Sequence variants of a minibinder against dihydrofolate reductase

Target, dihydrofolate reductase: MMSHIVAMDENRVIGKDNGLPWHLPADLAYFKRVTMGHAIVMGRKTFEAIGRPLPGRENIVVTRNRSFRPEGCLVLHSLDEVKQWAAGRNDEEVFIIGGAELFQATMPLADRLYVTKIFASFPGDTFYPPISEQEWEIVSYTQGTIDEKNRYDHAFLIYERKTGRA

Starting binder: DKAMEKVKELAQKVIEYFKSQGFKVLEVNYYVYEDDGKYYARIHLEDKNGDLYSVFLGYKRNEDNPDTVDPIEYYVILF

Backbone model:
């Protein structure tokens, strides 16, 4: 089972252009809780943004750069390798964690989307692909709580791909 | 490299913000990403509970003034 996990604003912005970005500790904790003990799949830029393998998770990096060999990670070099690797996982849930190019390339393969929707508009030029209501169904909606540390209105949504009958 | 000096200056403002919020700065790394020539700062932080974070800042060289940069990305992860 392949899942995406992503936070986005009202316009599906997942990156930022200018200024201090949003800080939403509840989403960071949600990401950690949902992914803990699972395989996480990311592009090279996302891995370099983190700077080390995330503890307690199997870290997979996807890059065309065959010289990129970070310690503690499995490196895959194409979408076909990702498909083959995922098929060998015995229906274990694996998480695509970004970036934008990897989300776009793996959207046709995804079975489930974990979306943190931030009810605000941020400047940005990097977007999550559109989520078609013809292809995807919301199966869970959890309203996030605004408080002193979580100053943006937000919700946690889970989408499942509409199977076989579309 | 004047662009990298500007990156460090801008990243220091972000560092000061997180320090004001009670975070301890553990490590700061600056680099240029070979594939696209863009500038990056990665900041590792620890909060009061000992939880670890990475803050990632991306910049591109300004087209009109190559001695400065424009911010293009921000990313935060909880380890």
């Amino acid at each position: 089972m392949m899942s995406h996990i992503v936070a986005m604003d009202e316009n599906r912005v997942i990156g930022k252009d200018n200024g201090l970005p949003w800080h939403l500790p509840a989403d960071l904790a949600y990401f950690k809780r949902v992914t803990m003990g699972h395989a996480i799949v990311m592009g090279r830029k996302t891995f370099e943004a983190i700077g080390r393998p995330l503890p307690g998770r199997e870290n997979i990096v996807v890059t065309r750069n065959r010289s990129f060999r970070p310690e503690g990670c499995l490196v895959l070099h194409s979408l076909d390798e990702v498909k083959q690797w995922a098929a060998g996982r015995n229906d274990e849930e694996v998480f695509i964690i970004g970036g934008a190019e990897l989300f776009q390339a793996t959207m046709p393969l995804a079975d489930r989307l974990y979306v943190t929707k931030i009810f605000a508009s941020f400047p940005g030029d990097t977007f999550y692909p559109p989520i078609s209501e013809q292809e995807w169904e919301i199966v869970s909606y959890t309203q996030g709580t605004i408080d002193e540390k979580n100053r943006y209105d937000h919700a946690f949504l889970i989408y499942e791909r509409k199977t076989g009958r579309a | 490299d004047k662009a990298m000096e500007k990156v460090k200056e801008l990243a220091q403002k972000v560092i000061e913000y997180f320090k004001s919020q009670g975070f301890k700065v553990l490590e700061v790394n600056y680099y240029v990403y070979e594939d696209d020539g863009k500038y990056y700062a990665r900041i590792h932080l620890e909060d009061k509970n000992g939880d670890l974070y990475s803050v990632f800042l991306g910049y591109k060289r300004n087209e009109d003034n190559p001695d400065t940069v424009d911010p293009i990305e921000y990313y935060v992860i909880l380890f």

All structures and substitution effects here are computed predictions, not measurements.

In the first trial, the predicted affinity of the p.Val14Trp + p.Tyr31Gln variant comes out far behind that of the starting design. The binder's helical Val14 only grazes target Leu20, while Tyr31, on its first strand, hydrogen-bonds to the backbone of target Glu48. The variant has no reliable placement, so crowding by tryptophan and loss of the aromatic ring are both possible causes. The starting sequence remains the working design.

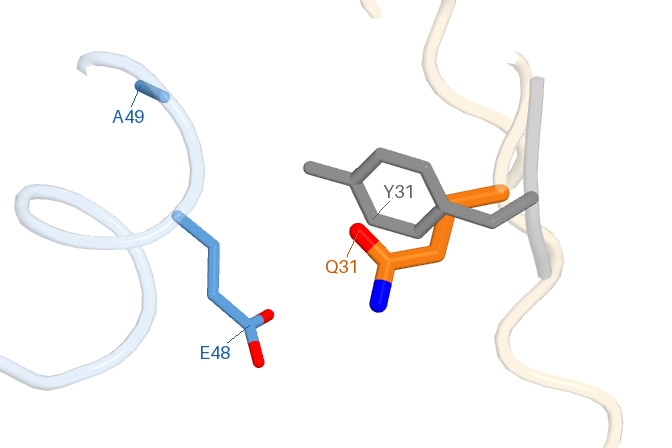
The p.Tyr31Gln substitution overlaid on the earlier pose, with the old side chain gray, the new one orange, and target Glu48 and Ala49 blue. The close-ups each come from a single predicted structure, whose polar contacts are dashed; the text follows the consensus of the predictions, so the two can differ.

Introducing p.Tyr31Phe is expected to leave binding about the same. The ring rests against target Glu48 without the hydrogen bond, suggesting that the hydroxyl is dispensable. Elsewhere, binder His44 gains a hydrogen bond to target Arg52, and binder Asp35 loses its salt bridge to target Arg44. The working design keeps Tyr31.

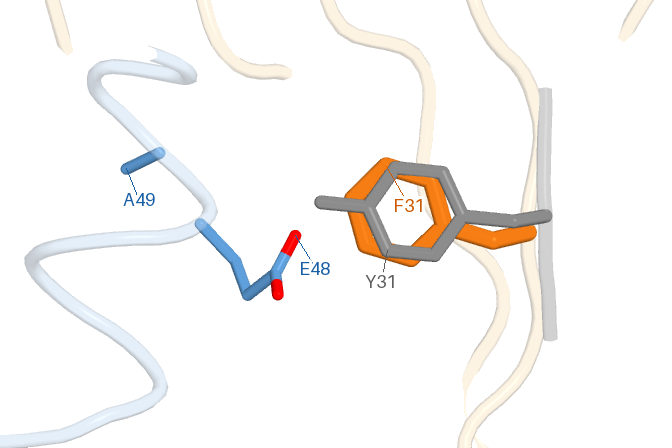
The p.Tyr31Phe substitution beside target Glu48 and Ala49.

With p.Phe18Trp + p.Tyr33Phe on the binder, predicted binding goes up. In the helix, Phe18 has no consistent partner, and Trp18 just brushes target Pro21. On the first strand, Phe33 keeps the tyrosine's packing against target Arg44 and Lys45 but leaves Glu48. Binder Glu34 now forms a salt bridge with target Arg44, and binder Tyr40 packs against and hydrogen-bonds to target Lys45. A better fit around this basic patch may explain the gain, though neither substitution can be credited alone. Both enter the working design.

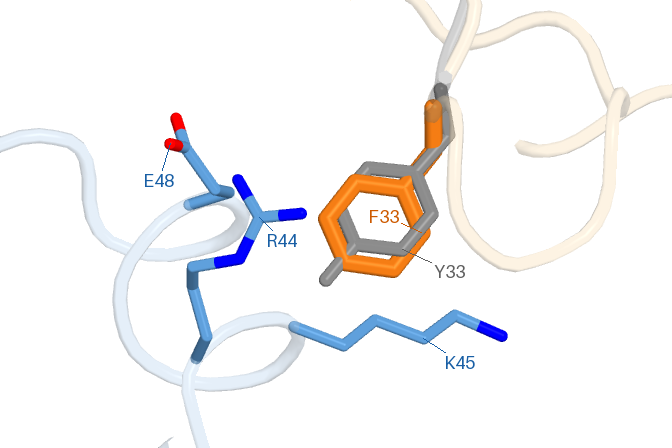
The p.Tyr33Phe substitution with target Arg44, Lys45 and Glu48.

The modelled affinity of p.Tyr40Asp + p.Phe79Met falls far short of the working design's. Tyr40, on the binder's second strand, holds target Lys45, and the terminal Phe79 lies against target Ile50, Arg52, Leu54 and Pro55. No trustworthy complex emerges. Aspartate complements lysine in charge and methionine is hydrophobic, but either may lack the broad surface that a ring supplies.

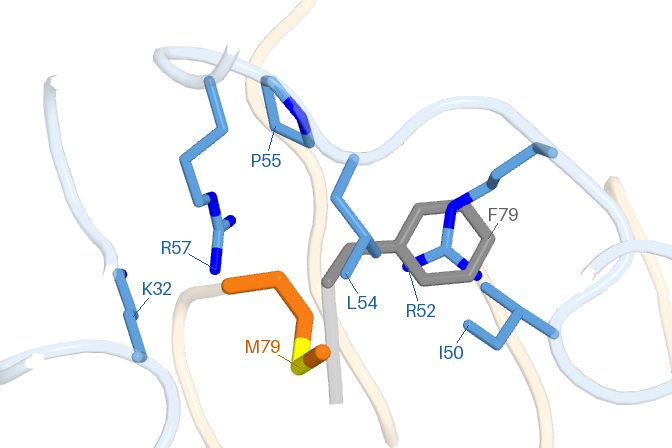
The p.Phe79Met substitution among target Lys32, Ile50, Arg52, Leu54, Pro55 and Arg57.

Introducing p.Glu34Phe is predicted to lower binding sharply. The substitution removes the binder loop carboxylate that pairs with target Arg44, and the binding mode becomes uncertain. Since nothing else changes, I read this as a polar site poorly suited to a bulky hydrophobic group.

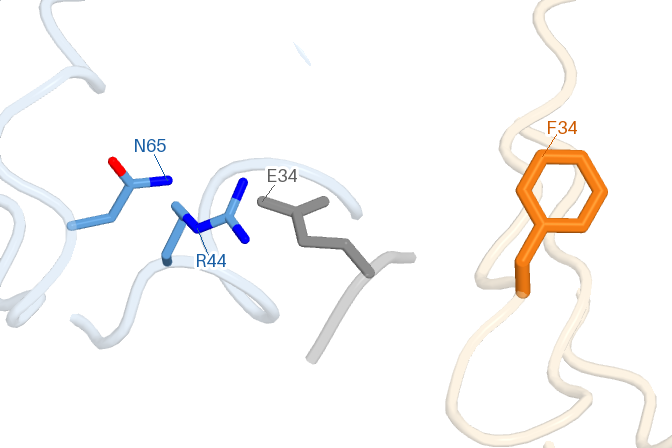
The p.Glu34Phe substitution overlaid on the earlier pose, near target Arg44 and Asn65.

With p.Phe33Tyr + p.Phe79Gln on the binder, computed binding is far down. One substitution restores a hydroxyl to the ring beside target Arg44 and Lys45; the other puts a polar amide where phenylalanine covers target Ile50 and Leu54. The new contacts cannot be assigned. The starting design accommodates Tyr33, so I suspect Gln79, although this trial does not separate them.

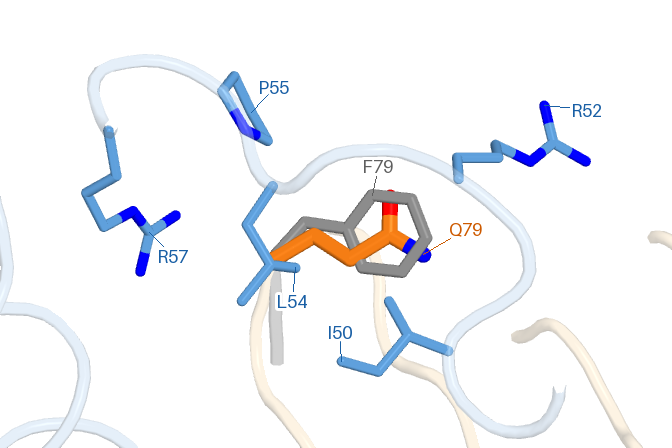
The p.Phe79Gln substitution with target Ile50, Arg52, Leu54, Pro55 and Arg57.

Set against the working design, p.Tyr31Ser + p.Tyr74Phe comes out far behind in predicted affinity. Binder Tyr31 offers target Glu48 both packing and a backbone hydrogen bond, while Tyr74, on the fourth strand, leans on target Pro21. The variant's position is unresolved. A need for a ring at binder position 31 would fit the serine, glutamine and phenylalanine results, but both ring losses come with a second substitution.

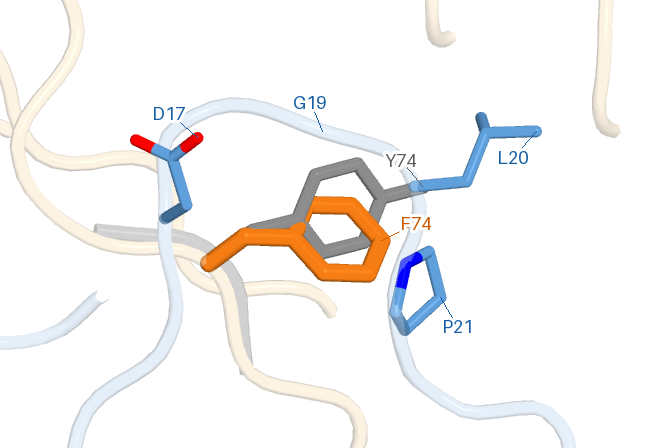
The p.Tyr74Phe substitution overlaid on the earlier pose, by target Asp17, Gly19, Leu20 and Pro21.

Introducing p.Glu34Gln is expected to weaken binding. Glutamine keeps roughly the shape of glutamate but cannot make its salt bridge to target Arg44, and the complex is no longer modelled with confidence. The penalty is smaller than with phenylalanine, which suggests that charge matters here and that polarity and shape only partly compensate.

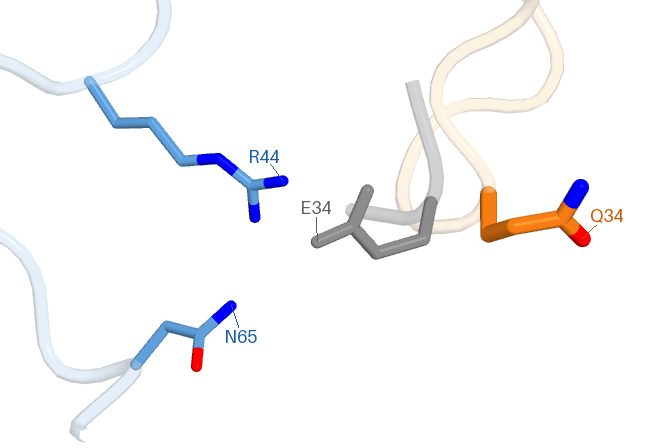
The p.Glu34Gln substitution near target Arg44 and Asn65.

Placing p.Pro71Val + p.Tyr75Glu on the binder sends predicted binding steeply down. Both sites are on the fourth strand, where Pro71 touches target Asn18 and Tyr75 lies over target Gly15. Losing proline's rigidity or trading a ring for a charge could loosen the hold on this target loop, but there is no dependable structure to decide between them.

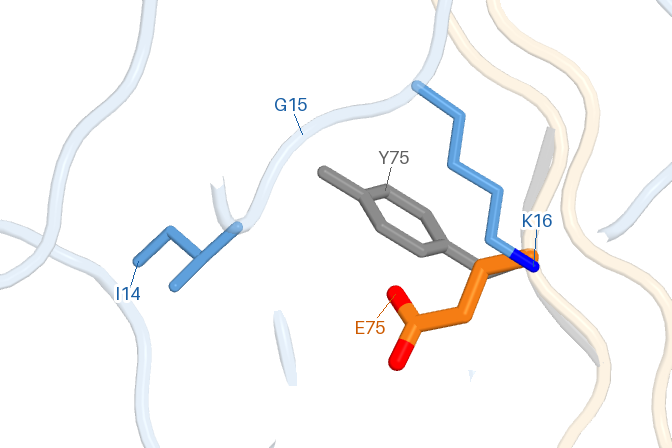
The p.Tyr75Glu substitution overlaid on the earlier pose, alongside target Ile14, Gly15 and Lys16.

The computed affinity of p.Arg42His trails the working design's by a wide margin. From the binder's second strand, Arg42 makes a salt bridge and a backbone hydrogen bond with target Glu48 and lies along target Ala49 and Gly51. Histidine is shorter and mostly neutral, so it probably cannot do all these jobs, though its own contacts are uncertain.

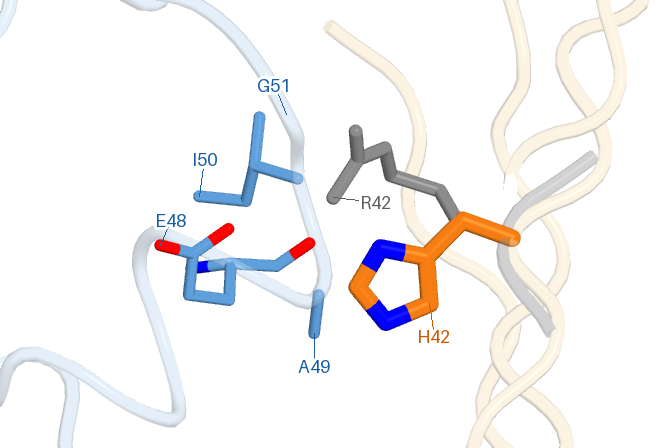
The p.Arg42His substitution overlaid on the earlier pose, with target Glu48 through Gly51.

Introducing p.Tyr17Asn + p.Glu73Trp lowers predicted binding. In this background, neither residue at binder helix position 17 engages the target consistently. On the fourth strand, Glu73 pairs with target Lys45, whereas Trp73 merely skims target Lys16 and Asp17. Binder Phe33 and Glu34 also lose their contacts with target Arg44, and binder Tyr40 its hydrogen bond to target Lys45. The network around the basic patch seems to loosen, though Asn17 could contribute indirectly.

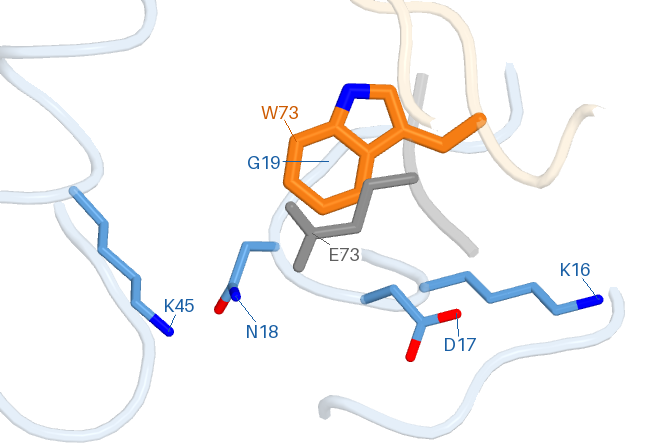
The p.Glu73Trp substitution with target Lys16 through Gly19 and Lys45.

With p.Ser54Phe on the binder, modelled binding drops heavily. Ser54, on the third strand, sits against target Ile50 and hydrogen-bonds to the backbone of target Ala49 and Ile50. The variant cannot be placed reliably. Phenylalanine lacks the hydroxyl and is probably too large for such a close approach to the main chain.

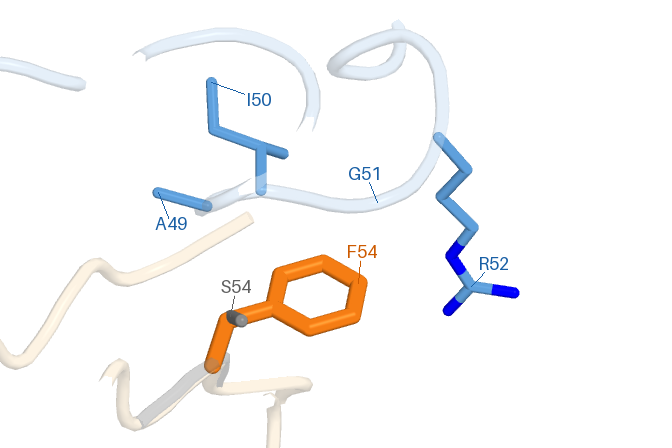
The p.Ser54Phe substitution overlaid on the earlier pose, against target Ala49 through Arg52.

The predicted affinity of p.Val76Tyr + p.Ile77Phe comes out ahead of the working design's. On the binder's fourth strand, Val76 scarcely reaches target Leu28, whereas Tyr76 packs against target Trp22, His23 and Leu28 and hydrogen-bonds to His23 and the Leu24 backbone. Phe77 keeps isoleucine's contacts with target Ala49 and Ile50 and adds Thr46. Either ring could be filling spare room, enough to outweigh a lost salt bridge between binder Asp35 and target Arg44. Both are carried forward.

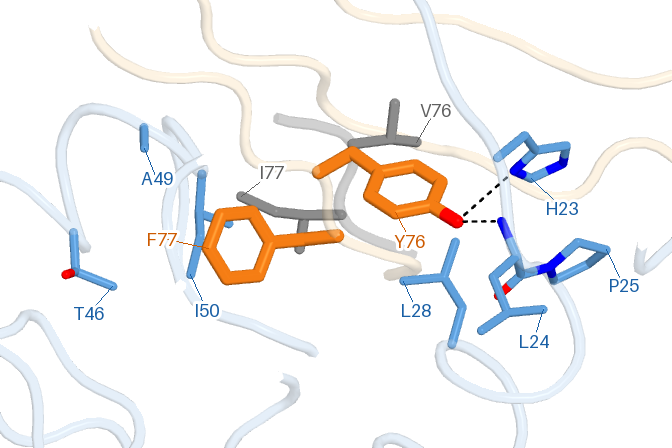
The p.Val76Tyr + p.Ile77Phe pair with target His23, Leu24, Pro25, Leu28, Thr46, Ala49 and Ile50.

Introducing p.Glu73Asn + p.Phe79Arg is expected to reduce binding greatly. Asparagine removes the binder charge that pairs with target Lys45, and arginine replaces the ring lying on target Ile50, Arg52 and Leu54. A positive charge seems ill suited to a hydrophobic surface bordered by target Arg52 and Lys32, but no convincing complex is available, and either substitution could be responsible.

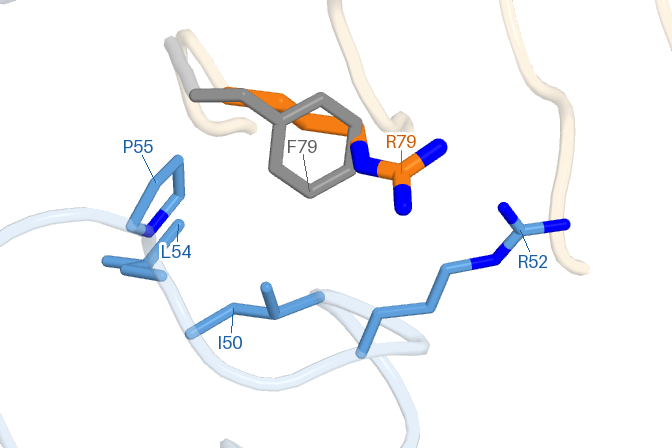
The p.Phe79Arg substitution beside target Ile50, Arg52, Leu54 and Pro55.

With p.Tyr76Val on the binder, predicted binding rises, and valine returns to the working design. It gives up the tyrosine's contacts with target Trp22, His23 and Leu24, keeping only Leu28, while binder Tyr75 gains a hydrogen bond to the backbone of target Ile14. The contacts alone do not readily explain the gain; perhaps the strand settles better. Only Phe77 now remains of the earlier pair, which identifies it as the useful substitution.

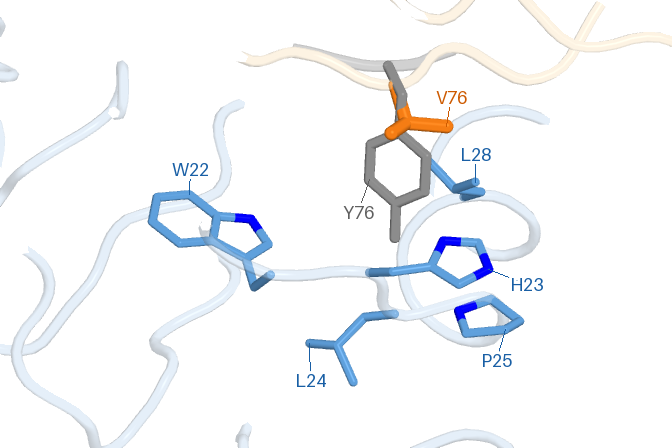
The p.Tyr76Val substitution with target Trp22 through Pro25 and Leu28.

The modelled affinity of p.Ser54Tyr + p.Phe56Gln lands far behind the working design's. Both sites are on the binder's third strand, where Ser54 bonds to the backbone of target Ala49 and Phe56 covers target Lys45 and Ala49. The resulting arrangement is uncertain. Tyrosine may crowd position 54, as proposed for phenylalanine, and losing the ring at 56 may add to the cost.

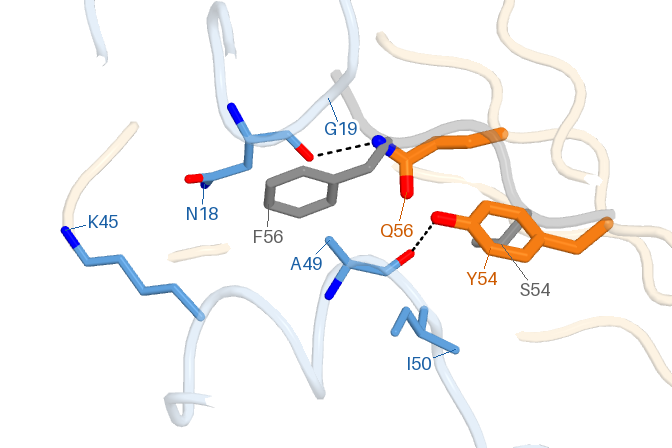
The p.Ser54Tyr + p.Phe56Gln pair with target Asn18, Gly19, Lys45, Ala49 and Ile50.

Introducing p.Ser54Trp + p.Val76Leu is predicted to weaken binding severely. Both binder side chains grow, one beside target Ala49 and Ile50 and the other against target Leu28, and no credible placement results. Crowding would fit all three aromatic replacements of Ser54, although the leucine's effect is not isolated. Neither substitution is kept.

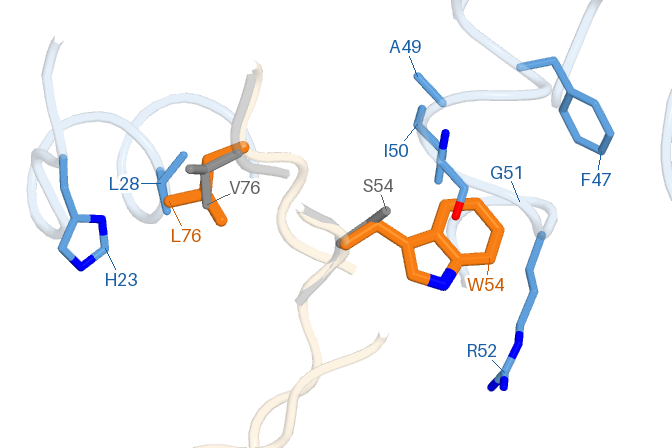
The p.Ser54Trp + p.Val76Leu pair overlaid on the earlier pose, near target His23, Leu28, Phe47 and Ala49 through Arg52.

The best design overall carries p.Phe18Trp + p.Tyr33Phe + p.Ile77Phe and is predicted to bind far better than the start, with a confidently modelled interface. Its sequence is: DKAMEKVKELAQKVIEYWKSQGFKVLEVNYYVFEDDGKYYARIHLEDKNGDLYSVFLGYKRNEDNPDTVDPIEYYVFLF

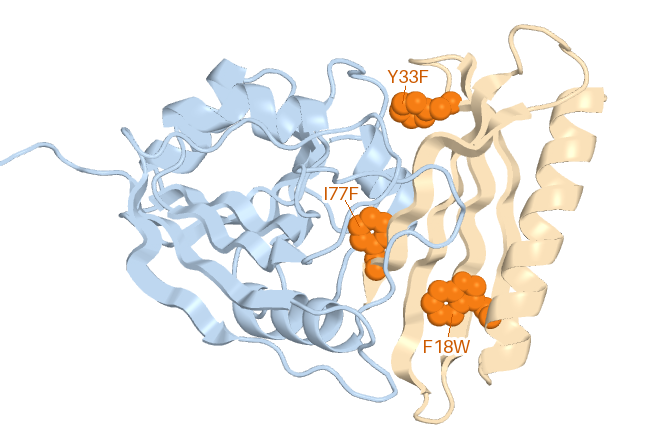
The whole final complex, with the target pale blue, the binder pale orange and side chains that differ from the start as orange spheres.

Against this target, the predictions favor a hydrophobic end to the binder: Phe77 on target Thr46, Ala49 and Ile50, Phe79 on target Ile50, Arg52, Leu54 and Pro55, and Val76 and Leu78 on target Leu28. Compact valine is preferred at 76 even though tyrosine makes more contacts. Nearby, binder Tyr74 and Tyr75 engage the target loop from Ile14 to Pro21, and binder Trp18 meets target His23.

Around target Arg44 and Lys45, they favor aromatic packing from binder Phe33, Tyr40 and Phe56, together with the acids Asp36 and Glu73. Binder Glu34 is also worth keeping, although its salt bridge is not among the final model's contacts. Target Glu48 is best served by a long, positive side chain at binder position 42, and the adjoining target backbone by binder His44 and a small hydrogen-bonding residue at 54.

The clearest things to avoid in the binder are bulk at 54, loss of the acid at 34 and histidine in place of Arg42. The predictions also discourage removing the rings at 31, 40, 56, 75 and 79 or the charge at 73, though that evidence comes only from paired substitutions.